Researcher: The target is a HIT domain-containing protein from Alphaproteobacteria: MPTPTPAYDPNNVFAKILRGEIPAERVCDSKHSFAFYDISPLAPIHVLVIPRGAYTDLHDFLSRASDEEILDFWKLVDKISAEQSLIPSGFRLVSNLGPDGGQEVPHFHVHLLGGRPLGPVLPSNR

The starting antibody Fv, numbered sequentially along each chain, is: VH: QVQLQESGPGLVKPSQTLSLTCSFSGFSLTTDGVYVGWIRQPSGKGLEWLAHIFGNDFKSYNPSLKSRLTISKDTSKNQVSLKITSVTAADTAVYFCAHLRVKLKERTYWGQGTLVTVSS VL: DIQMTQSTSSLSASVGDRVTITCRASQSIDMRLNWYQQKPGKAVKLLIYYADSLQSGVPSRFSGSGSGTDYTLTISSLQQEDFATYFCQQRSGFTFTFGQGTKLEIK

Here is the predicted structure of the unmutated complex.
């Protein structure tokens, strides 16, 4: 059963960063992807990796992006994890989709988190 | 080496506009994630952030003072300026400019400060 | 707008003491808090970023802790050079808010 592709809103904050309308500190970029530091980081290393193309979430990206775009994106994630010295210590990748996933920006992105122990995948009551 | 130096009038009369200039070297505002901010410190009191400016002219202002503040830059001269309108004695302070980064793990660099006194 | 409160404006201590300075945010800031040191006539020096991470070159007697709204800077054994004013600062997006400062004086 086909699911309609959500309409992409070009006024989201990541679209504005890609157009240079909102400042960001670039980490690295590639032909099809862009990476920058989160302005409100949740860990000592908190990098956002986004495609340059207008994809709303992980499902939209994997459904409509070219093979070249998909390869480029994940190779950039790997390159950044190595350059930030996160391979030995470890890191976490998070991508949120929809309301239950807690997605706040409707442009597909992956959080790269590291630089300290990150705890359980979900918070526990302590 | 990153250096910043503030300059200003020293003495300003009430109701006038205070104009400050930050001259810097050792960095460029065109570098991603670099910005310049203004912070003030009244005598014997704490620090109060005033405004930031980025190389792409994006600006952020302290909401309680926003109506009186204007920040601008001249990237060819490596200068950032701040204007404060309708000054009162409450605006008497040491004014600092600072080199700042979006990335948290980066060192900040502050100027030595310039005293501005608002006196009738 | 997020307010930062340092309830103690001045604190007297002796060399060798353990000193604790507190900072409270008006809402949760998710550890996006820095601690700074300012000596008279000097520029501000970053000590602790992200609530508990020690900046390079800062002595290990300095430590930070806390979460949510309540944060603490600790100096485990006070040294002569540590007499200064200490500020907390939060960052939410592109806005900075400082605490009022805590002046640490020689007893």
């Amino acid at each position: 059963m086909p699911t309609p592709t959500p309409a992409y809103d070009p006024n989201n904050v990541f679209a504005k960063i890609l157009r240079g309308e909102i400042p960001a500190e670039r980490v690295c970029d590639s032909k099809h992807s862009f990476a920058f530091y989160d302005i409100s980081p949740l860990a000592p290393i908190h990098v956002l990796v986004i495609p340059r193309g207008a994809y709303t979430d992980l499902h939209d990206f994997l459904s409509r992006a070219s093979d070249e775009e998909i390869l480029d994106f994940w190779k950039l994630v790997d390159k950044i994890s190595a350059e930030q010295s996160l391979i030995p210590s470890g890191f976490r990748l998070v991508s949120n989709l929809g309301p239950d996933g807690g997605q706040e920006v409707p442009h597909f992105h992956v959080h790269l988190l590291g630089g300290r122990p990150l705890g359980p995948v979900l918070p526990s009551n302590r | 080496q990153v250096q910043l130096q503030e300059s200003g009038p020293g003495l300003v009369k009430p109701s006038q506009t205070l104009s400050l200039t930050c001259s810097f070297s050792g960095f460029s505002l065109t570098t991603d994630g670099v910005y310049v901010g203004w912070i003030r410190q009244p005598s014997g009191k704490g620090l109060e952030w005033l405004a930031h400016i980025f190389g792409n002219d994006f600006k952020s202002y302290n909401p309680s003072l926003k109506s009186r503040l204007t920040i601008s830059k001249d990237t060819s001269k490596n200068q950032v300026s701040l204007k404060i309108t309708s000054v009162t004695a409450a605006d008497t302070a040491v004014y600092f400019c600072a080199h700042l980064r979006v990335k948290l793990k980066e060192r900040t660099y502050w100027g030595q400060g310039t005293l501005v006194t608002v006196s009738s | 707008d997020i307010q930062m409160t340092q309830s103690t404006s001045s604190l007297s201590a002796s060399v060798g003491d353990r000193v604790t300075i507190t900072c409270r945010a008006s809402q949760s800031i998710d550890m996006r808090l820095n601690w700074y040191q300012q000596k008279p006539g000097k520029a501000v020096k970053l000590l602790i970023y992200y609530a508990d991470s020690l900046q390079s070159g800062v002595p290990s007697r300095f430590s930070g802790s806390g979460s949510g709204t309540d944060y603490t800077l600790t100096i485990s054994s006070l040294q002569q050079e540590d007499f200064a004013t200490y500020f907390c600062q939060q960052r939410s997006g592109f806005t900075f808010t400082f605490g009022q400062g805590t002046k640490l004086e020689i007893k």

Modeller: All structures and effects on binding here are a model's predictions, not measurements.

Researcher: I'll mark heavy and light chain residues H: and L:, leaving the target's unprefixed. I only have budget for improvements. Does R to K at position H:101, with V to R at position H:102, qualify?

Modeller: It doesn't; predicted binding falls sharply. In the parent, the best design so far, H:R101 forms a salt bridge with E25, while H:V102 rests against E25 and I39 and hydrogen-bonds to E25 through its backbone. The variant has no reliable pose. Lysine may reach E25 less well, or arginine may crowd the valine's site.

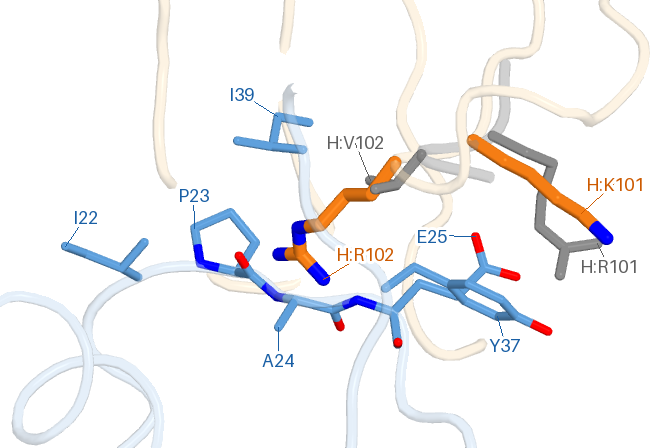
R to K at H:101 and V to R at H:102 on the parent's pose near E25 and I39, with old side chains gray, new ones orange and target residues blue. These views use one predicted model apiece and draw its polar contacts as dashes; only those that persist from model to model count as bonds in the text.

Researcher: What does V to I at position H:102, with D to K at position L:30, do to binding?

Modeller: It is predicted to weaken binding greatly. The valine sits against E25 and I39, and L:D30 against L42. One change adds a carbon and the other reverses a charge, but without a dependable pose I can't apportion blame.

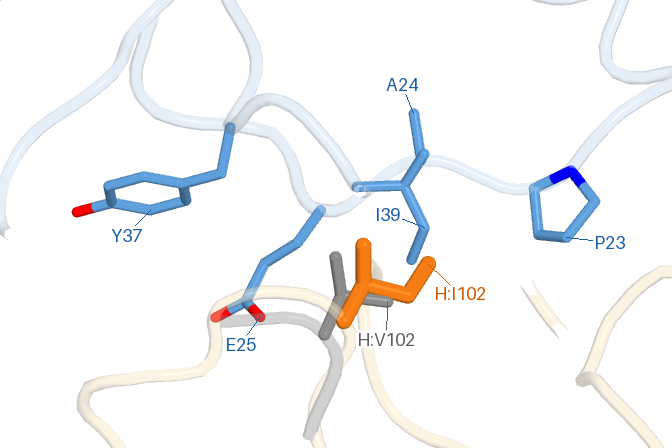
V to I at H:102, overlaid on the parent near E25 and I39.

Researcher: Would K to M at position H:103, with R to H at position L:32, hurt?

Modeller: Yes, it's predicted to hurt badly. H:K103 lies against Y37 and hydrogen-bonds to it, while its backbone bonds to E25. L:R32 touches S40 and P41. Methionine lacks lysine's amine and histidine lacks arginine's reach, so either could matter, though the new contacts are uncertain.

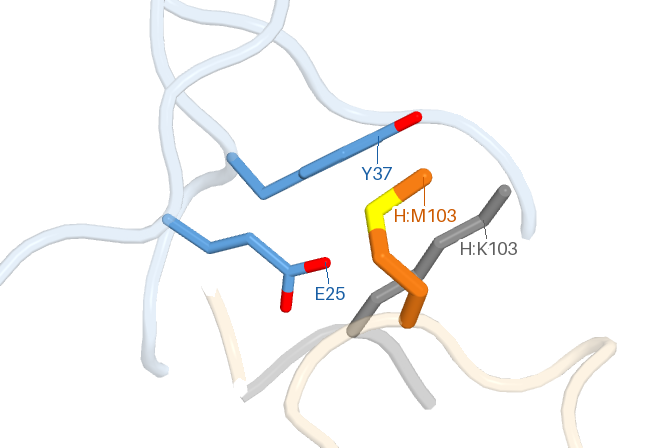
K to M at H:103, overlaid on the parent near E25 and Y37.

Researcher: Is K to I at position H:103, with F to K at position L:94, likely to gain or lose affinity?

Modeller: Likely to lose a great deal. A short, branched side chain replaces the lysine beside Y37, and a charge replaces the ring against P23 and I39. Either could explain why no convincing pose emerges.

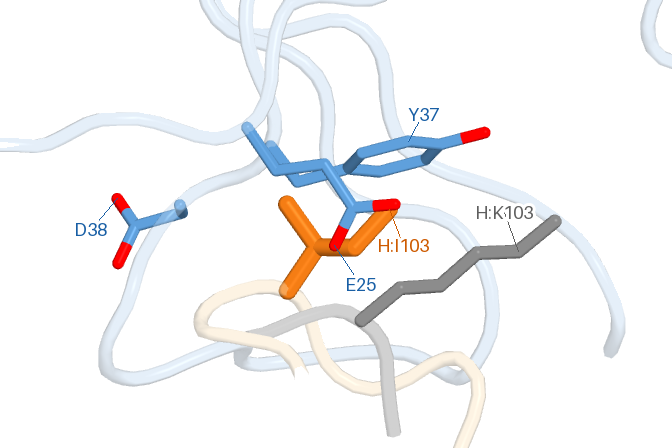
K to I at H:103, overlaid on the parent near E25, Y37 and D38.

Researcher: Suppose I claim that G to T at position H:33 beats the parent. Do you agree?

Modeller: I disagree; it should bind far worse. H:G33 only grazes A24 and E25, and the variant can't be placed reliably. There may be no room for a side chain, or CDR-H1 may need glycine's backbone freedom.

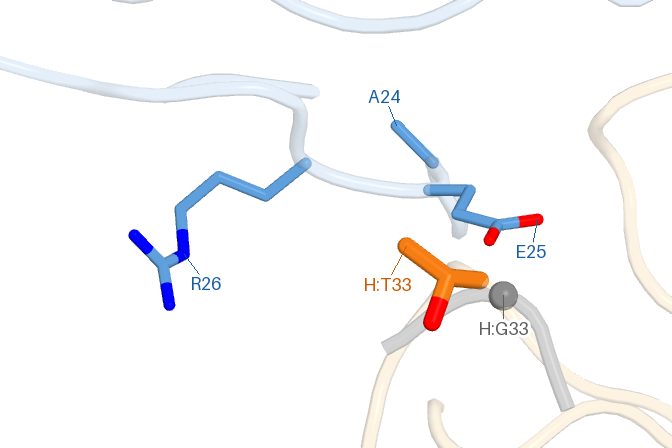
G to T at H:33, overlaid on the parent near A24, E25 and R26.

Researcher: Does D to K at position L:30, alone, qualify as an improvement?

Modeller: It doesn't; computed binding drops steeply. L:D30 touches L42, and with lysine there is no trustworthy pose. That contact with an uncharged residue doesn't explain so large an effect.

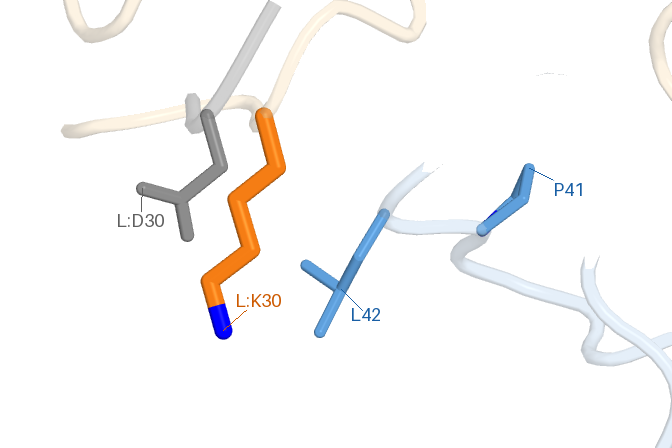
D to K at L:30, overlaid on the parent near P41 and L42.

Researcher: How does R to N at position L:32 affect binding?

Modeller: It strengthens predicted binding. Arginine leans on S40 and P41, whereas asparagine hydrogen-bonds to the backbone of P41. A short amide seems well suited to the carbonyl of this target loop. Elsewhere, H:F58 gains contact with I22, H:R101 with E25 and H:L104 with P44, while H:D32 loses its packing against R26 and H:K103 its hydrogen bond to Y37. This variant becomes the parent.

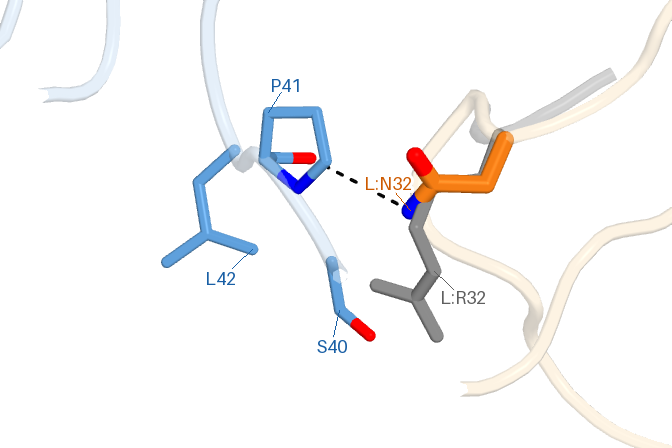
R to N at L:32, beside S40, P41 and L42.

Researcher: Would F to K at position L:94 hurt how the binder sticks?

Modeller: Yes, the expected loss is severe. In this parent, L:F94 covers I22, P23 and I39, and the variant has no settled pose. Lysine probably suits that nonpolar patch poorly, since it lacks the broad ring and its charge is costly to bury.

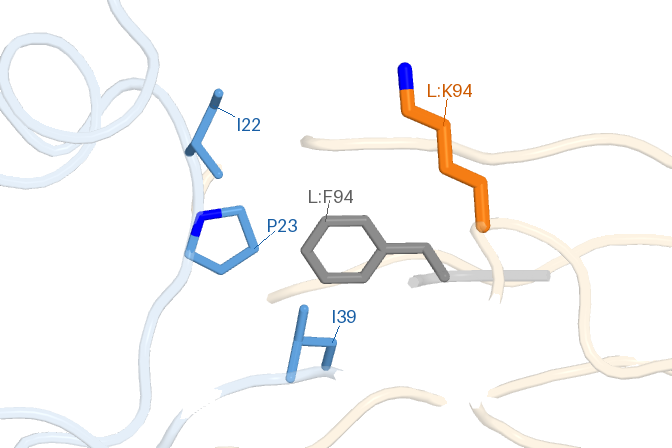
F to K at L:94, overlaid on the parent near I22, P23 and I39.

Researcher: Assess D to R at position H:32, together with N to Y at position L:32.

Modeller: Likely to lose much of its affinity. H:D32 touches E25 and forms a salt bridge with R26, and L:N32 bonds to the P41 backbone. Arginine could repel R26, and tyrosine could be too large for the asparagine's place, but no reliable pose shows which matters.

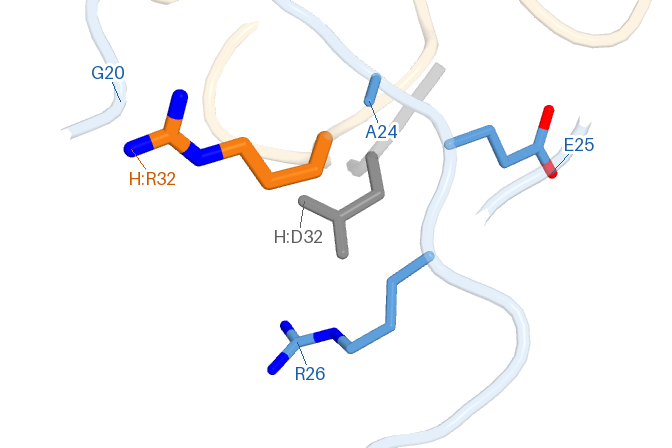
D to R at H:32, overlaid on the parent near E25 and R26.

Researcher: Claim: R to Q at position H:107, with D to K at position L:30, binds better than the parent. Agree?

Modeller: Disagree; it's predicted to be about equal, so the parent stays. Neither residue at H:107 makes steady target contact, and L:K30 touches L42 as the aspartate does. The lysine that is so costly in the starting design is tolerated here, perhaps owing to L:N32, H:Q107 or both.

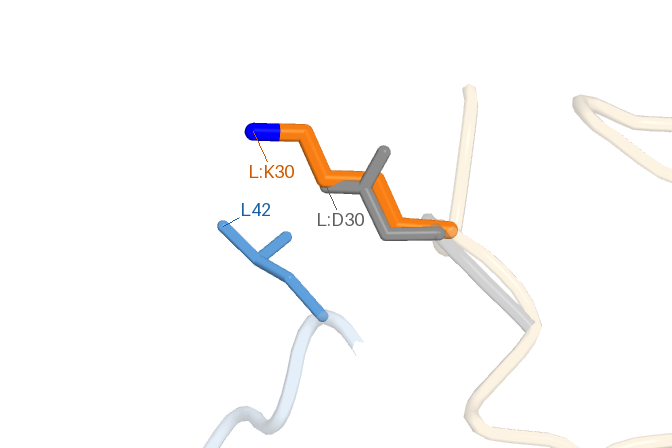
D to K at L:30, beside L42.

Researcher: Does D to Y at position H:32, with Y to M at position L:50, earn a place in my budget?

Modeller: No; modelled binding goes far down. H:D32 pairs with R26, while L:Y50 lies across P41, A43 and P44 and hydrogen-bonds to the backbone of L42 and A43. The variant, whose placement is uncertain, gives up both the acid and that ring with its hydroxyl. Either loss could be responsible.

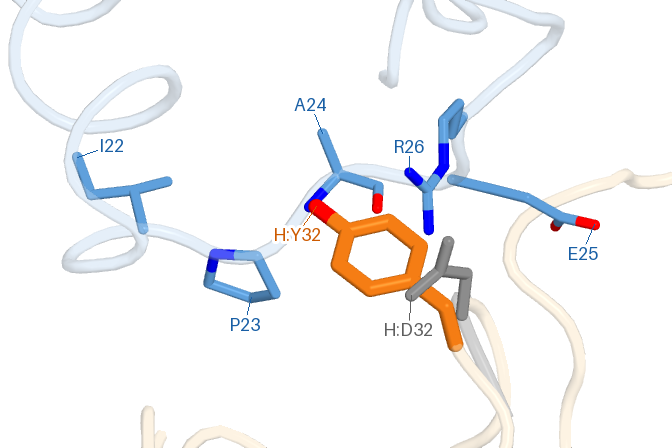
D to Y at H:32, overlaid on the parent near A24, E25 and R26.

Researcher: What does F to Y at position H:54 do?

Modeller: It weakens predicted binding. Both rings rest on P23, but the parent's hydrogen bond from L:R91 to the I39 backbone disappears. The added hydroxyl may shift the fit, though the local contact doesn't explain how.

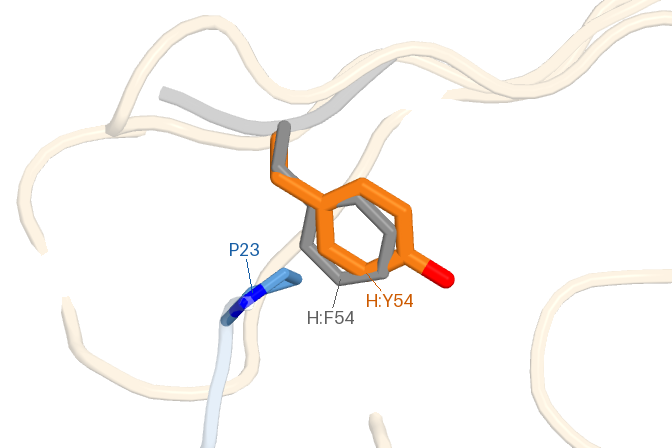
F to Y at H:54, beside P23.

Researcher: Would D to Y at position H:32 hurt by itself?

Modeller: Yes, it's predicted to hurt greatly. Aspartate touches E25 and pairs with R26, and tyrosine yields no credible pose even with L:Y50 intact. I infer that this site needs the negative charge, a small side chain or both.

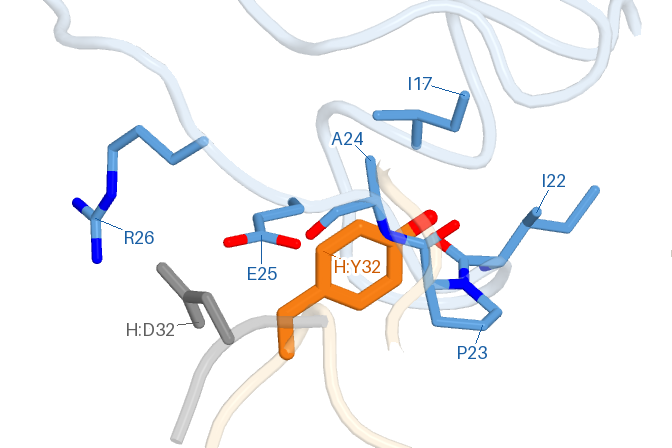
D to Y at H:32, overlaid on the parent near P23, E25 and R26.

Researcher: Should F to N at position H:54, with Y to D at position L:50, gain or lose affinity?

Modeller: It is expected to lose heavily. H:F54 meets P23, and L:Y50 spans P41 to P44. Aromatic rings pack well against prolines, which small polar groups probably can't match. The new contacts are unresolved, as is each change's share.

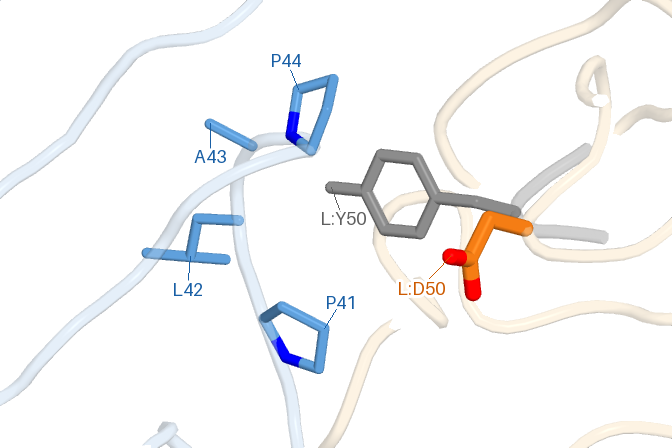
Y to D at L:50, overlaid on the parent near P41, L42, A43 and P44.

Researcher: Agree or disagree: L to Y at position H:104, with Y to S at position L:50, makes a better binder?

Modeller: Disagree; predicted binding is much worse. H:L104 and L:Y50 both press against P41 and P44, and the variant finds no dependable placement. Serine may leave a gap, or the new tyrosine may crowd the prolines.

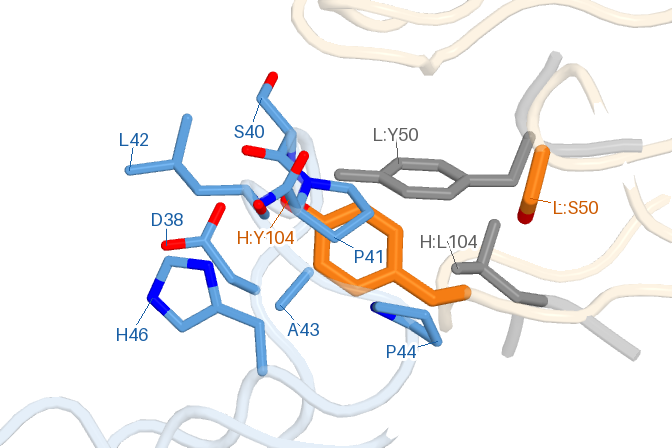
L to Y at H:104 and Y to S at L:50, overlaid on the parent near P41 and P44.

Researcher: Does V to I at position H:102, with R to Q at position H:107, qualify for my budget?

Modeller: It qualifies; predicted binding goes up, and both changes carry forward. H:I102 keeps the valine's contacts with E25 and I39 and also reaches A24, while H:107 still makes no steady contact. The extra carbon plausibly fills a small space, but neither change appears alone, so neither gets sole credit. The earlier loss with this isoleucine may reflect its partner, L:K30, which is damaging by itself in the starting design.

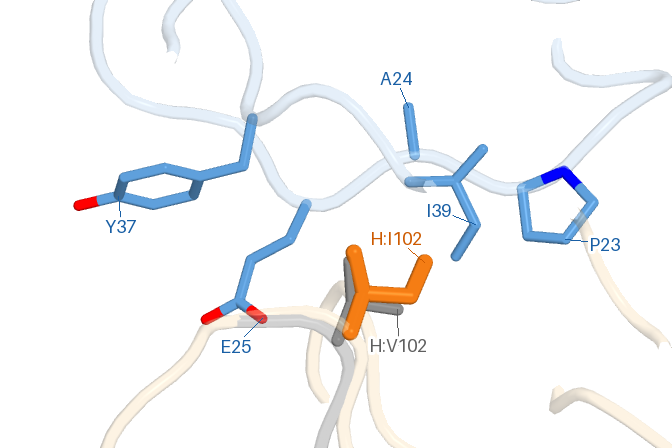
V to I at H:102, beside A24, E25 and I39.

Researcher: What happens with D to S at position H:32 and D to S at position L:52?

Modeller: Computed binding weakens sharply. H:D32 pairs with R26, whereas L:D52 has no steady target contact. Serine is small but uncharged, so the missing salt bridge is a plausible cause. With no reliable pose, I can't exclude an indirect effect from L:52.

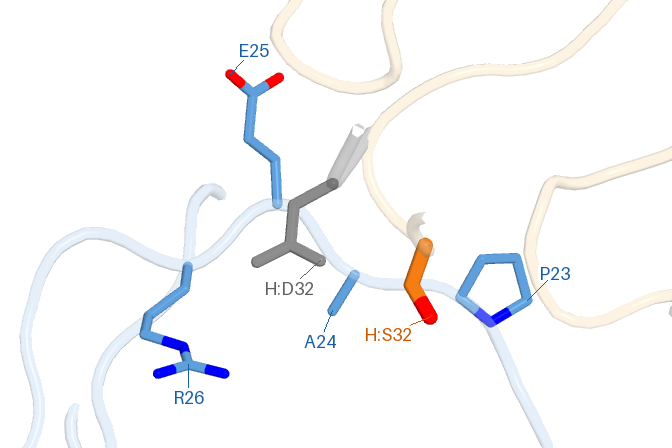
D to S at H:32, overlaid on the parent near E25 and R26.

Researcher: Which design is best overall?

Modeller: The one carrying R to N at position L:32, V to I at position H:102 and R to Q at position H:107. It is predicted to bind far better than the start, with moderate confidence in its interface: VH: QVQLQESGPGLVKPSQTLSLTCSFSGFSLTTDGVYVGWIRQPSGKGLEWLAHIFGNDFKSYNPSLKSRLTISKDTSKNQVSLKITSVTAADTAVYFCAHLRIKLKEQTYWGQGTLVTVSS VL: DIQMTQSTSSLSASVGDRVTITCRASQSIDMNLNWYQQKPGKAVKLLIYYADSLQSGVPSRFSGSGSGTDYTLTISSLQQEDFATYFCQQRSGFTFTFGQGTKLEIK

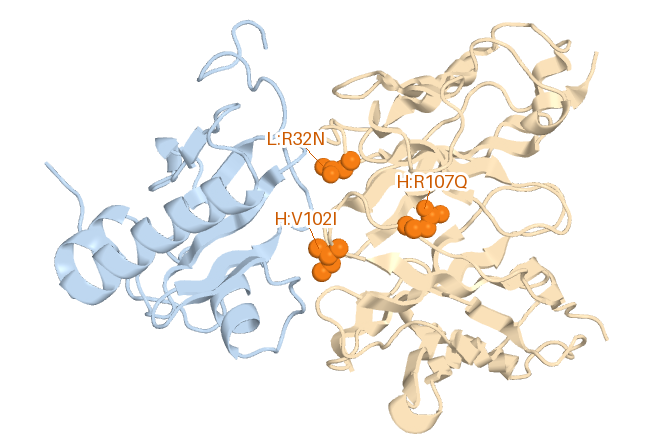
The final complex, with the target pale blue, the binder pale orange and side chains that differ from the start as orange spheres.

Researcher: What does this target want from a binder?

Modeller: The predictions favor complementary charges at E25 and R26, supplied by H:R101 and H:D32, beside nonpolar packing. H:F54, H:F58 and L:F94 surround P23, H:I102 meets A24 and I39, and H:K103 lies along Y37. On the loop from P41 to P44, they favor packing from H:L104 and L:Y50, plus hydrogen bonds to the target's backbone from that tyrosine and a short amide at L:32.

They disfavor replacing the acid at H:32, enlarging H:G33 to threonine, adding a hydroxyl to H:F54 or putting lysine at L:94. Every variant replacing H:R101, H:K103, H:L104 or L:Y50 also fares poorly, though always alongside another change. Lysine at L:30 depends on its background, and no variant carrying it shows a predicted gain.